Scientist: The target is large ribosomal subunit protein bL9 from Candidatus Vogelbacteria: MKVILLKNVPRVGERYEIKEVAPGYARNILFRQNLALPVTPENLKKAKTWQAGRERERAGGEELAETAAKKLTGYTLPMLAKASAEGHLFAGLDKNEVVSALTKETGIKLTAEALALAKPIKSLGLHQLSARLTGGREVQFQILVSPEK

The starting nanobody, numbered sequentially along its chain, is: QVQLQESGGGLVQAGGSLRLSCAASEHTSGIHVMGWFRQAPGKEREFVAAIFLSNDATYYADSVKGRFTISRDNAKRTQYLQMSSLKPEDTAVYYCAATKRRPFDEKPEGFDYWGQGTQVTVSS

Computed backbone of the complex, before any changes:
Amino acid sequence: MKVILLKNVPRVGERYEIKEVAPGYARNILFRQNLALPVTPENLKKAKTWQAGRERERAGGEELAETAAKKLTGYTLPMLAKASAEGHLFAGLDKNEVVSALTKETGIKLTAEALALAKPIKSLGLHQLSARLTGGREVQFQILVSPEK
Amino acid sequence: QVQLQESGGGLVQAGGSLRLSCAASEHTSGIHVMGWFRQAPGKEREFVAAIFLSNDATYYADSVKGRFTISRDNAKRTQYLQMSSLKPEDTAVYYCAATKRRPFDEKPEGFDYWGQGTQVTVSS
Repeated sequence: MKVILLKNVPRVGERYEIKEVAPGYARNILFRQNLALPVTPENLKKAKTWQAGRERERAGGEELAETAAKKLTGYTLPMLAKASAEGHLFAGLDKNEVVSALTKETGIKLTAEALALAKPIKSLGLHQLSARLTGGREVQFQILVSPEK
Repeated sequence: QVQLQESGGGLVQAGGSLRLSCAASEHTSGIHVMGWFRQAPGKEREFVAAIFLSNDATYYADSVKGRFTISRDNAKRTQYLQMSSLKPEDTAVYYCAATKRRPFDEKPEGFDYWGQGTQVTVSS
């Protein structure tokens, strides 16, 4: 039975692909969970329109990434953390905490995977970071970690 | 246009304390960082401390860390530099500074607005 995928389905296919699947799997899983549609002339036309819309969204995402790169290059993100008198953080700052603070301070939204941070930040002061943006562009910025009172 | 006015300078003995104030004359809209620099006779202006207005994160030069504290009073549009355990080497003219720039730079060129300075003299 041929179906049009509405989402990426692991081991089956990518969003908007037409795939042959077992009829029971299509009816009981894919259609019931809104993961696919049956192949009809109307649904094929809709899938083409949706693919065109996805391509426009991807191009817009690349433009937003260029704007973010200009704003983020050389930026200093101020963050607060609890630390010892010697400047060691009691809890390290991980990628998720950095991304969350960046969004709060600048509105720039990155995934945690975009940050090149192998280990949590564990000390006060200035730290250099890089982020890989959409389209593979890499930008450098820094974090200032200050003691939380 | 932001105008900055320092106060609280003076003569103090080594080991003593002093609190500097910096008042902004008008709106600080768009100011990202406020801070302090100092200049001893015959030396270049050097960074002392900064505070980020978004979350009050602070940063200090190594020479003053643990002895100086920068803070601010949002309602009064005023920032403060509490100086403790003062040394003769801290003798300088202290300048309040501010910037709208997002990249933080410890150099004087990174700051857009300056006060006129207040003298701090630490005697032996």

Every structure and binding outcome here comes from prediction, not measurement.

Is binding enhanced by the binder's F52L mutation, in CDR2?

Colleague: No, predicted binding is greatly diminished. F52 rests against target T76, P78 and L144, all on strands, and the leucine mutant has no reliable pose. Leucine is still hydrophobic, but it may not cover that patch as a flat ring does. The starting design remains our template.

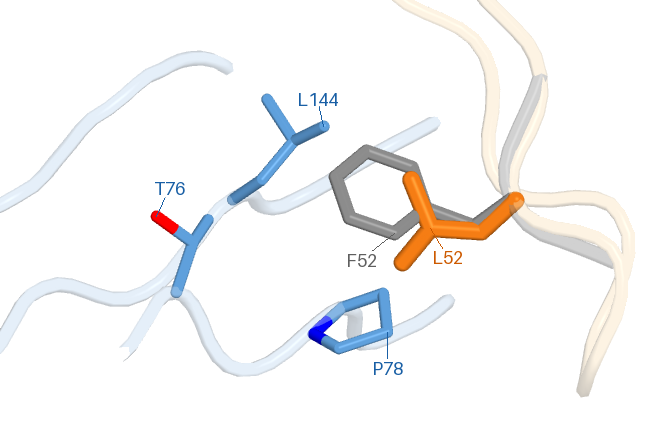
F52L overlaid on the template pose, with the old side chain gray, the new one orange, and target T76, P78 and L144 blue. Here and below, any dashes link polar atoms that lie close in one sampled model; the text counts only contacts that most of the models share.

Scientist: Imagine the template with S54E in CDR2 and R102G in CDR3. How would its affinity compare?

Colleague: Its predicted affinity is much lower. In the template, S54 hydrogen-bonds to target E105 and R102 lies against target Y75; the mutant cannot be placed with confidence. Glutamate could repel E105, and glycine leaves no side chain to meet Y75, but either mutation might be responsible.

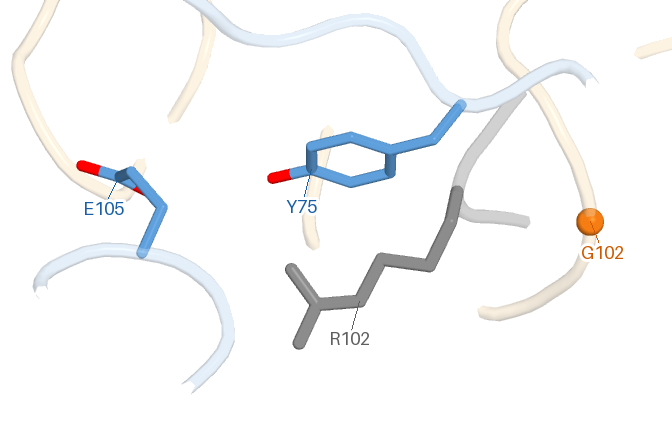
R102G overlaid on the template pose, near target Y75 and E105.

Scientist: Is D56G in CDR2, together with R102K, deleterious to binding?

Colleague: No, the pair is predicted to be advantageous, and this mutant becomes the template. Neither residue at binder position 56 makes a steady contact. K102 keeps the packing against target Y75 and adds a backbone-to-backbone hydrogen bond with target T76. That suggests a better-seated CDR3, though the two mutations' contributions can't be separated.

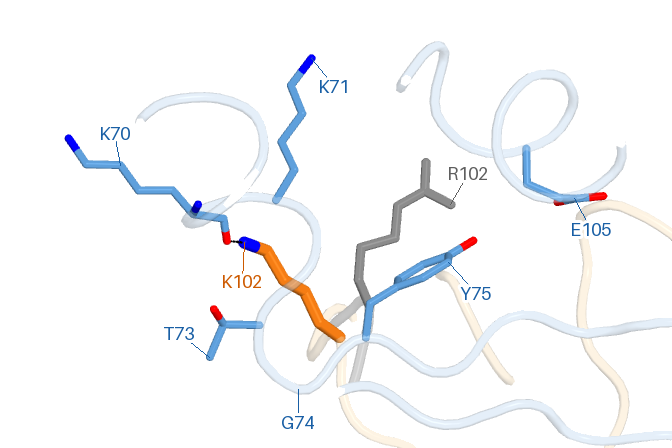
R102K beside target K70, K71, T73, G74, Y75 and E105.

Scientist: Can you tell me whether F52L damages the interface in this new template?

Colleague: Yes, binding likely suffers badly again. F52 still sits on target T76, P78 and L144, and leucine again yields no dependable pose. The changes at 56 and 102 apparently don't compensate for losing the ring.

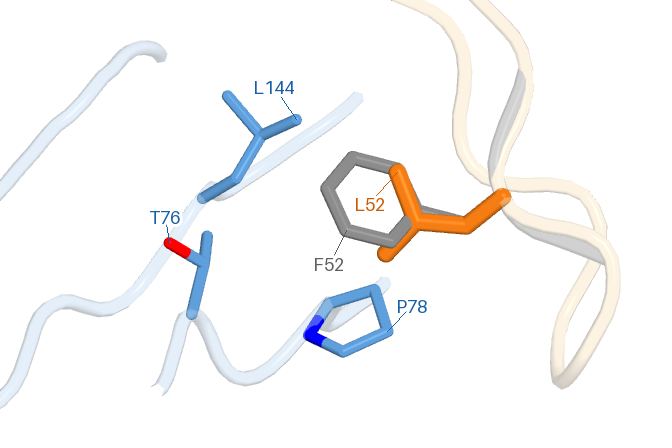
F52L laid onto the updated template's pose, with target T76, P78 and L144.

Scientist: Does F52E enhance binding?

Colleague: No, modelled binding is sharply diminished, with no clear binding arrangement. A carboxylate replaces the ring next to target P78 and L144. Shedding water from a charge is costly, and those nonpolar side chains presumably offer little in return.

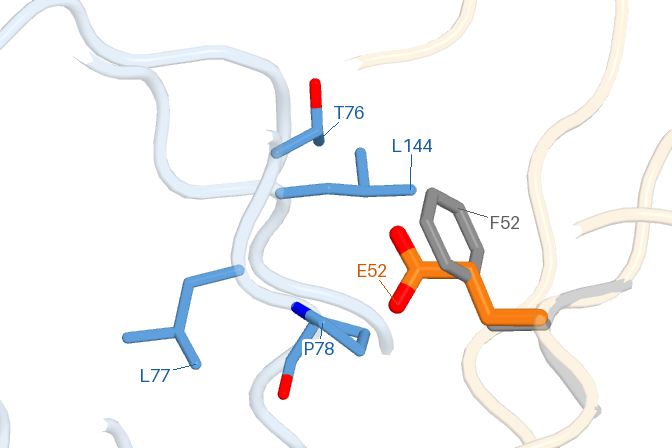
F52E superimposed on the template pose, with target T76, L77, P78 and L144.

Scientist: Suppose the template differs only by Y59F in CDR2 and K102D. How does affinity compare?

Colleague: It is expected to be far lower. In this template Y59 leans on target L144, while K102 engages target Y75 and T76; the mutant's placement is uncertain. Phenylalanine removes only a hydroxyl, whereas aspartate shortens a side chain and reverses its charge. The latter looks more disruptive, but neither is tested alone.

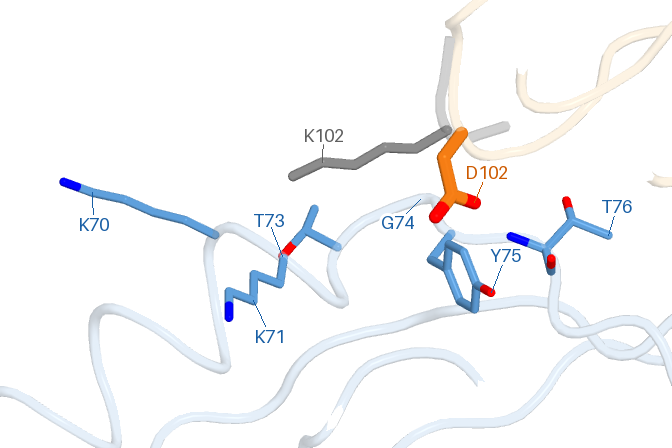
K102D overlaid on the template pose, near target K70, T73, Y75 and T76.

Scientist: Is F104K, in CDR3, deleterious?

Colleague: Yes, strongly so in the prediction. F104 packs against target T76 and hydrogen-bonds to it through its own backbone, while the mutant finds no convincing pose. Lysine could make the same backbone bond, so I infer that the ring matters, perhaps by holding the loop in position.

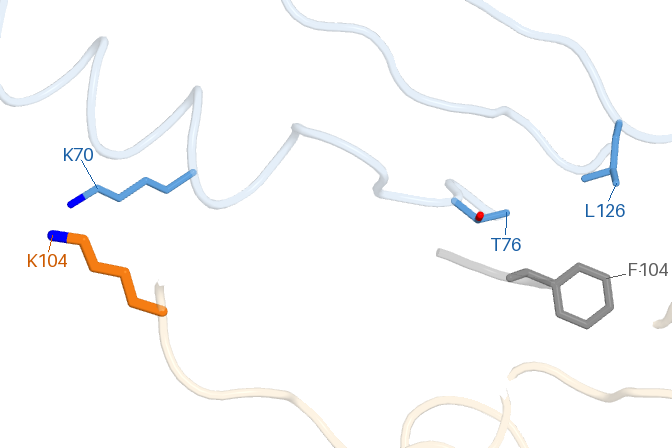
F104K laid onto the template pose, with target K70, T76 and L126.

Scientist: Would you be able to say whether T58L, in CDR2, damages the interface?

Colleague: Yes, binding likely suffers, though less severely. The backbone of T58 hydrogen-bonds to target S146, and with leucine the pose is unresolved. That contact alone doesn't explain the loss. Threonine's branched shape favors an extended backbone, which may help present the bond.

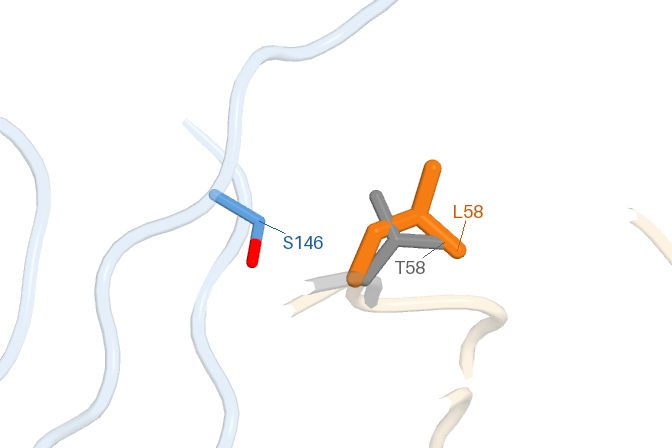
T58L beside target S146.

Scientist: Is binding enhanced by F52A combined with S54V?

Colleague: No, computed binding is greatly diminished, and no trustworthy pose emerges. Alanine removes the ring that covers target T76, P78 and L144, and valine cannot replace serine's hydrogen bond to target E105. Given the other F52 mutants, losing the ring might suffice, so this says little about S54.

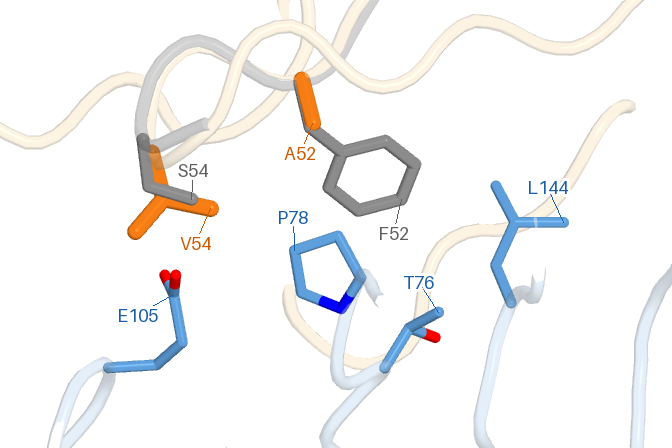
F52A and S54V overlaid on the template pose, with target T76, P78, E105 and L144.

Scientist: Picture the template with only F52Y. Where does its affinity stand?

Colleague: Far below the template's, according to the prediction. Tyrosine keeps the ring that meets target T76, P78 and L144, yet the mutant has no settled placement. Its hydroxyl may crowd the patch or be buried without a partner. Being aromatic appears not to be enough.

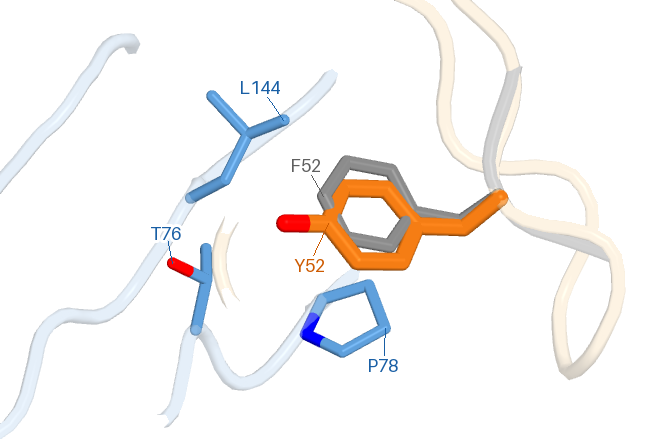
F52Y superimposed on the template pose, with target T76, P78 and L144.

Scientist: Are F52D and A57V, both in CDR2, deleterious together?

Colleague: Yes, they are predicted to be highly deleterious. F52 and A57 both touch target P78, and the mutant cannot be positioned reliably. Aspartate brings charge to a largely nonpolar patch, while valine adds bulk beside it. Either could contribute.

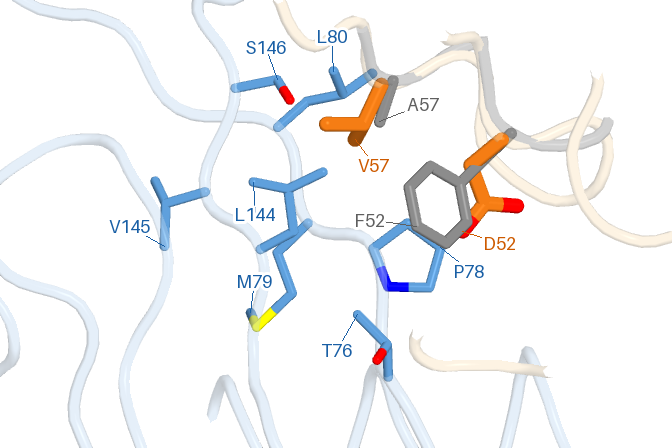
F52D and A57V laid onto the template pose, near target T76, P78, L80 and L144.

Scientist: Can you say whether F52M damages the interface?

Colleague: Yes, binding likely suffers greatly. The ring's contacts with target T76, P78 and L144 give way to an uncertain pose. Methionine is hydrophobic but flexible, and together with leucine, glutamate and tyrosine it suggests that this patch needs both the shape and the nonpolar character of phenylalanine.

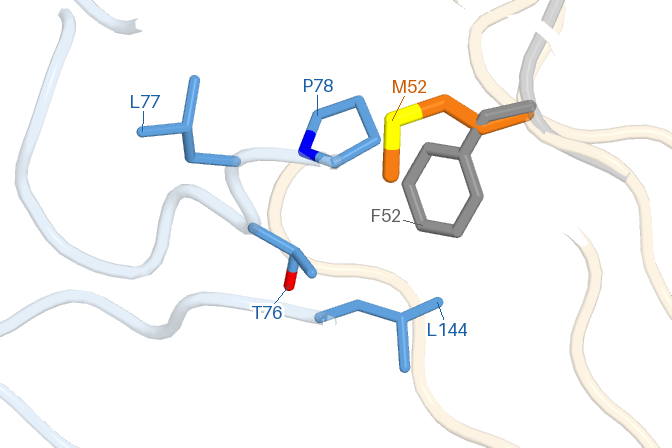
F52M overlaid on the template pose, with target T76, L77, P78 and L144.

Scientist: Does P103N, in CDR3, enhance binding?

Colleague: Yes, predicted binding is greatly enhanced, and P103N joins D56G and R102K in the template. Proline rests on target G74, whereas asparagine only grazes G74 and T76, so the contacts don't account for the gain. Removing proline's backbone constraint might let the binder's neighboring K102 and F104 settle more comfortably.

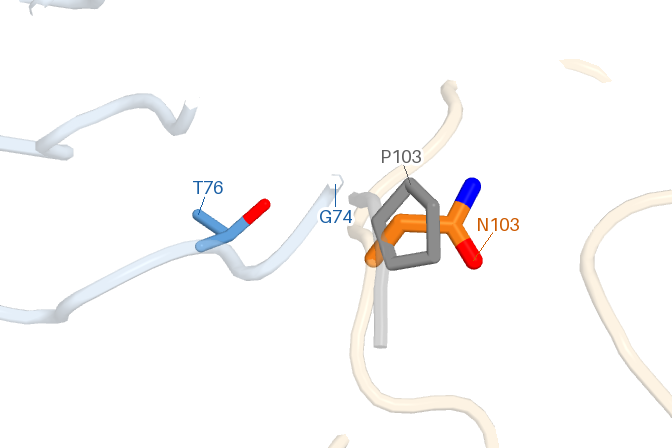
P103N beside target G74 and T76.

Scientist: Imagine that template with just N103D. How would affinity compare?

Colleague: Modelled affinity is lower, so N103 stays. Both residues merely brush target G74 and T76, which leaves the difference unexplained. As they are similar in size, the negative charge or the loss of the amide's hydrogen-bond donor may be the cause.

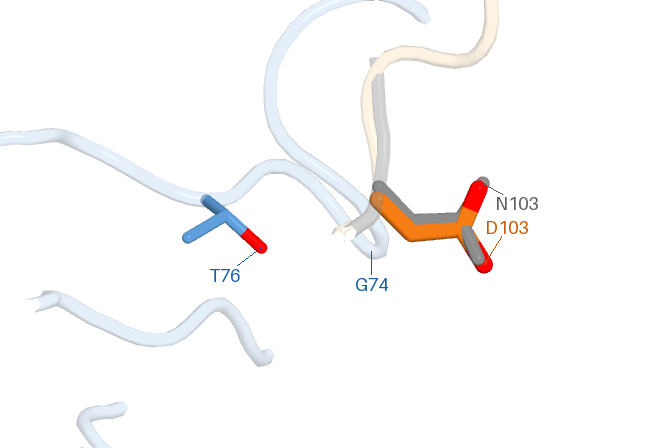
N103D beside target G74 and T76.

Scientist: Is A57V deleterious on its own?

Colleague: Yes, the predicted loss is large, and alanine stays. Valine keeps the contact with target P78 and also reaches L80. Elsewhere, binder F104 gains a contact with target L144, while binder Y59 loses one with target L126. The extra bulk seems to shift the binder, so added contacts need not mean a better fit.

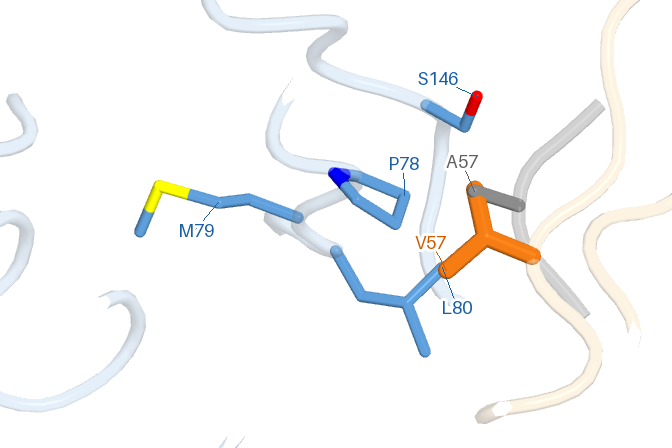
A57V with target P78, M79, L80 and S146.

Scientist: Could you tell me whether H32R, in CDR1, damages the interface?

Colleague: No, it likely benefits binding, and it is carried forward. H32 has no consistent contact with the target. R32 packs against and hydrogen-bonds to target Y75, hydrogen-bonds to the backbone of target T76, and forms a salt bridge with E105 on a target helix. Arginine's length and positive charge probably let it engage groups that histidine cannot.

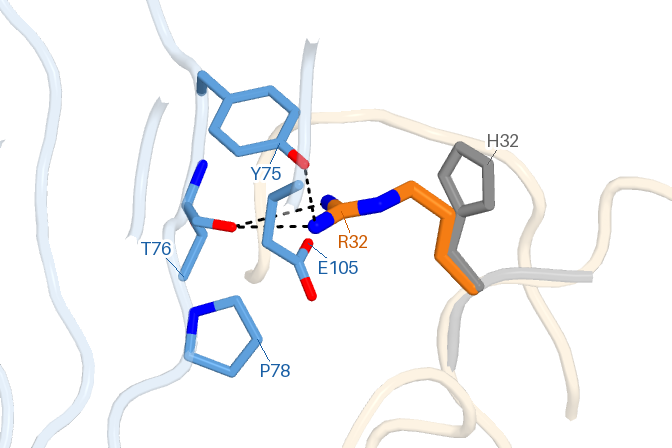
H32R with target Y75, T76, P78 and E105.

Scientist: Which design comes out best overall?

Colleague: The one carrying H32R, D56G, R102K and P103N, which has a confidently modelled interface and is predicted to bind far better than the start. Its sequence is: QVQLQESGGGLVQAGGSLRLSCAASEHTSGIRVMGWFRQAPGKEREFVAAIFLSNGATYYADSVKGRFTISRDNAKRTQYLQMSSLKPEDTAVYYCAATKRKNFDEKPEGFDYWGQGTQVTVSS

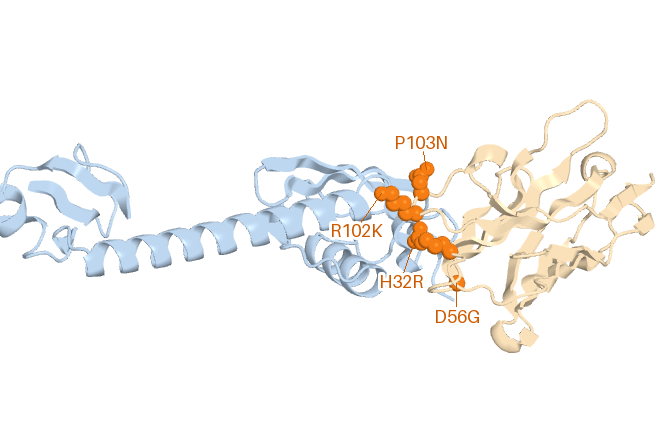
The whole final complex, with the target pale blue, the binder pale orange and the side chains that differ from the start as orange spheres.

Scientist: What does this target want from a binder?

Colleague: In CDR2, the predictions favor phenylalanine at 52 over target T76, P78 and L144, a small alanine at 57 beside P78, and threonine at 58 bonding to target S146. The best design also has S54 bonding to target E105, N55 bonding to the backbone of target P78, and Y59 against target L126 and L144, though no mutant isolates those three.

Around target Y75 and T76, they favor long, positive side chains. Arginine at binder position 32 also reaches E105. Lysine at 102, favored in combination with glycine at 56, ends up also bonding to the backbone of target K70 and T73. Next to it, they prefer asparagine at 103 and phenylalanine at 104, whose ring rests on T76 and whose backbone bonds to target T76 and Q142.

They disfavor aliphatic, acidic or hydroxyl-bearing replacements at 52, extra bulk at 57, leucine at 58, proline or aspartate at 103, and lysine at 104. Glycine or aspartate at 102 and glutamate at 54 also look risky, although that evidence comes only from double mutants.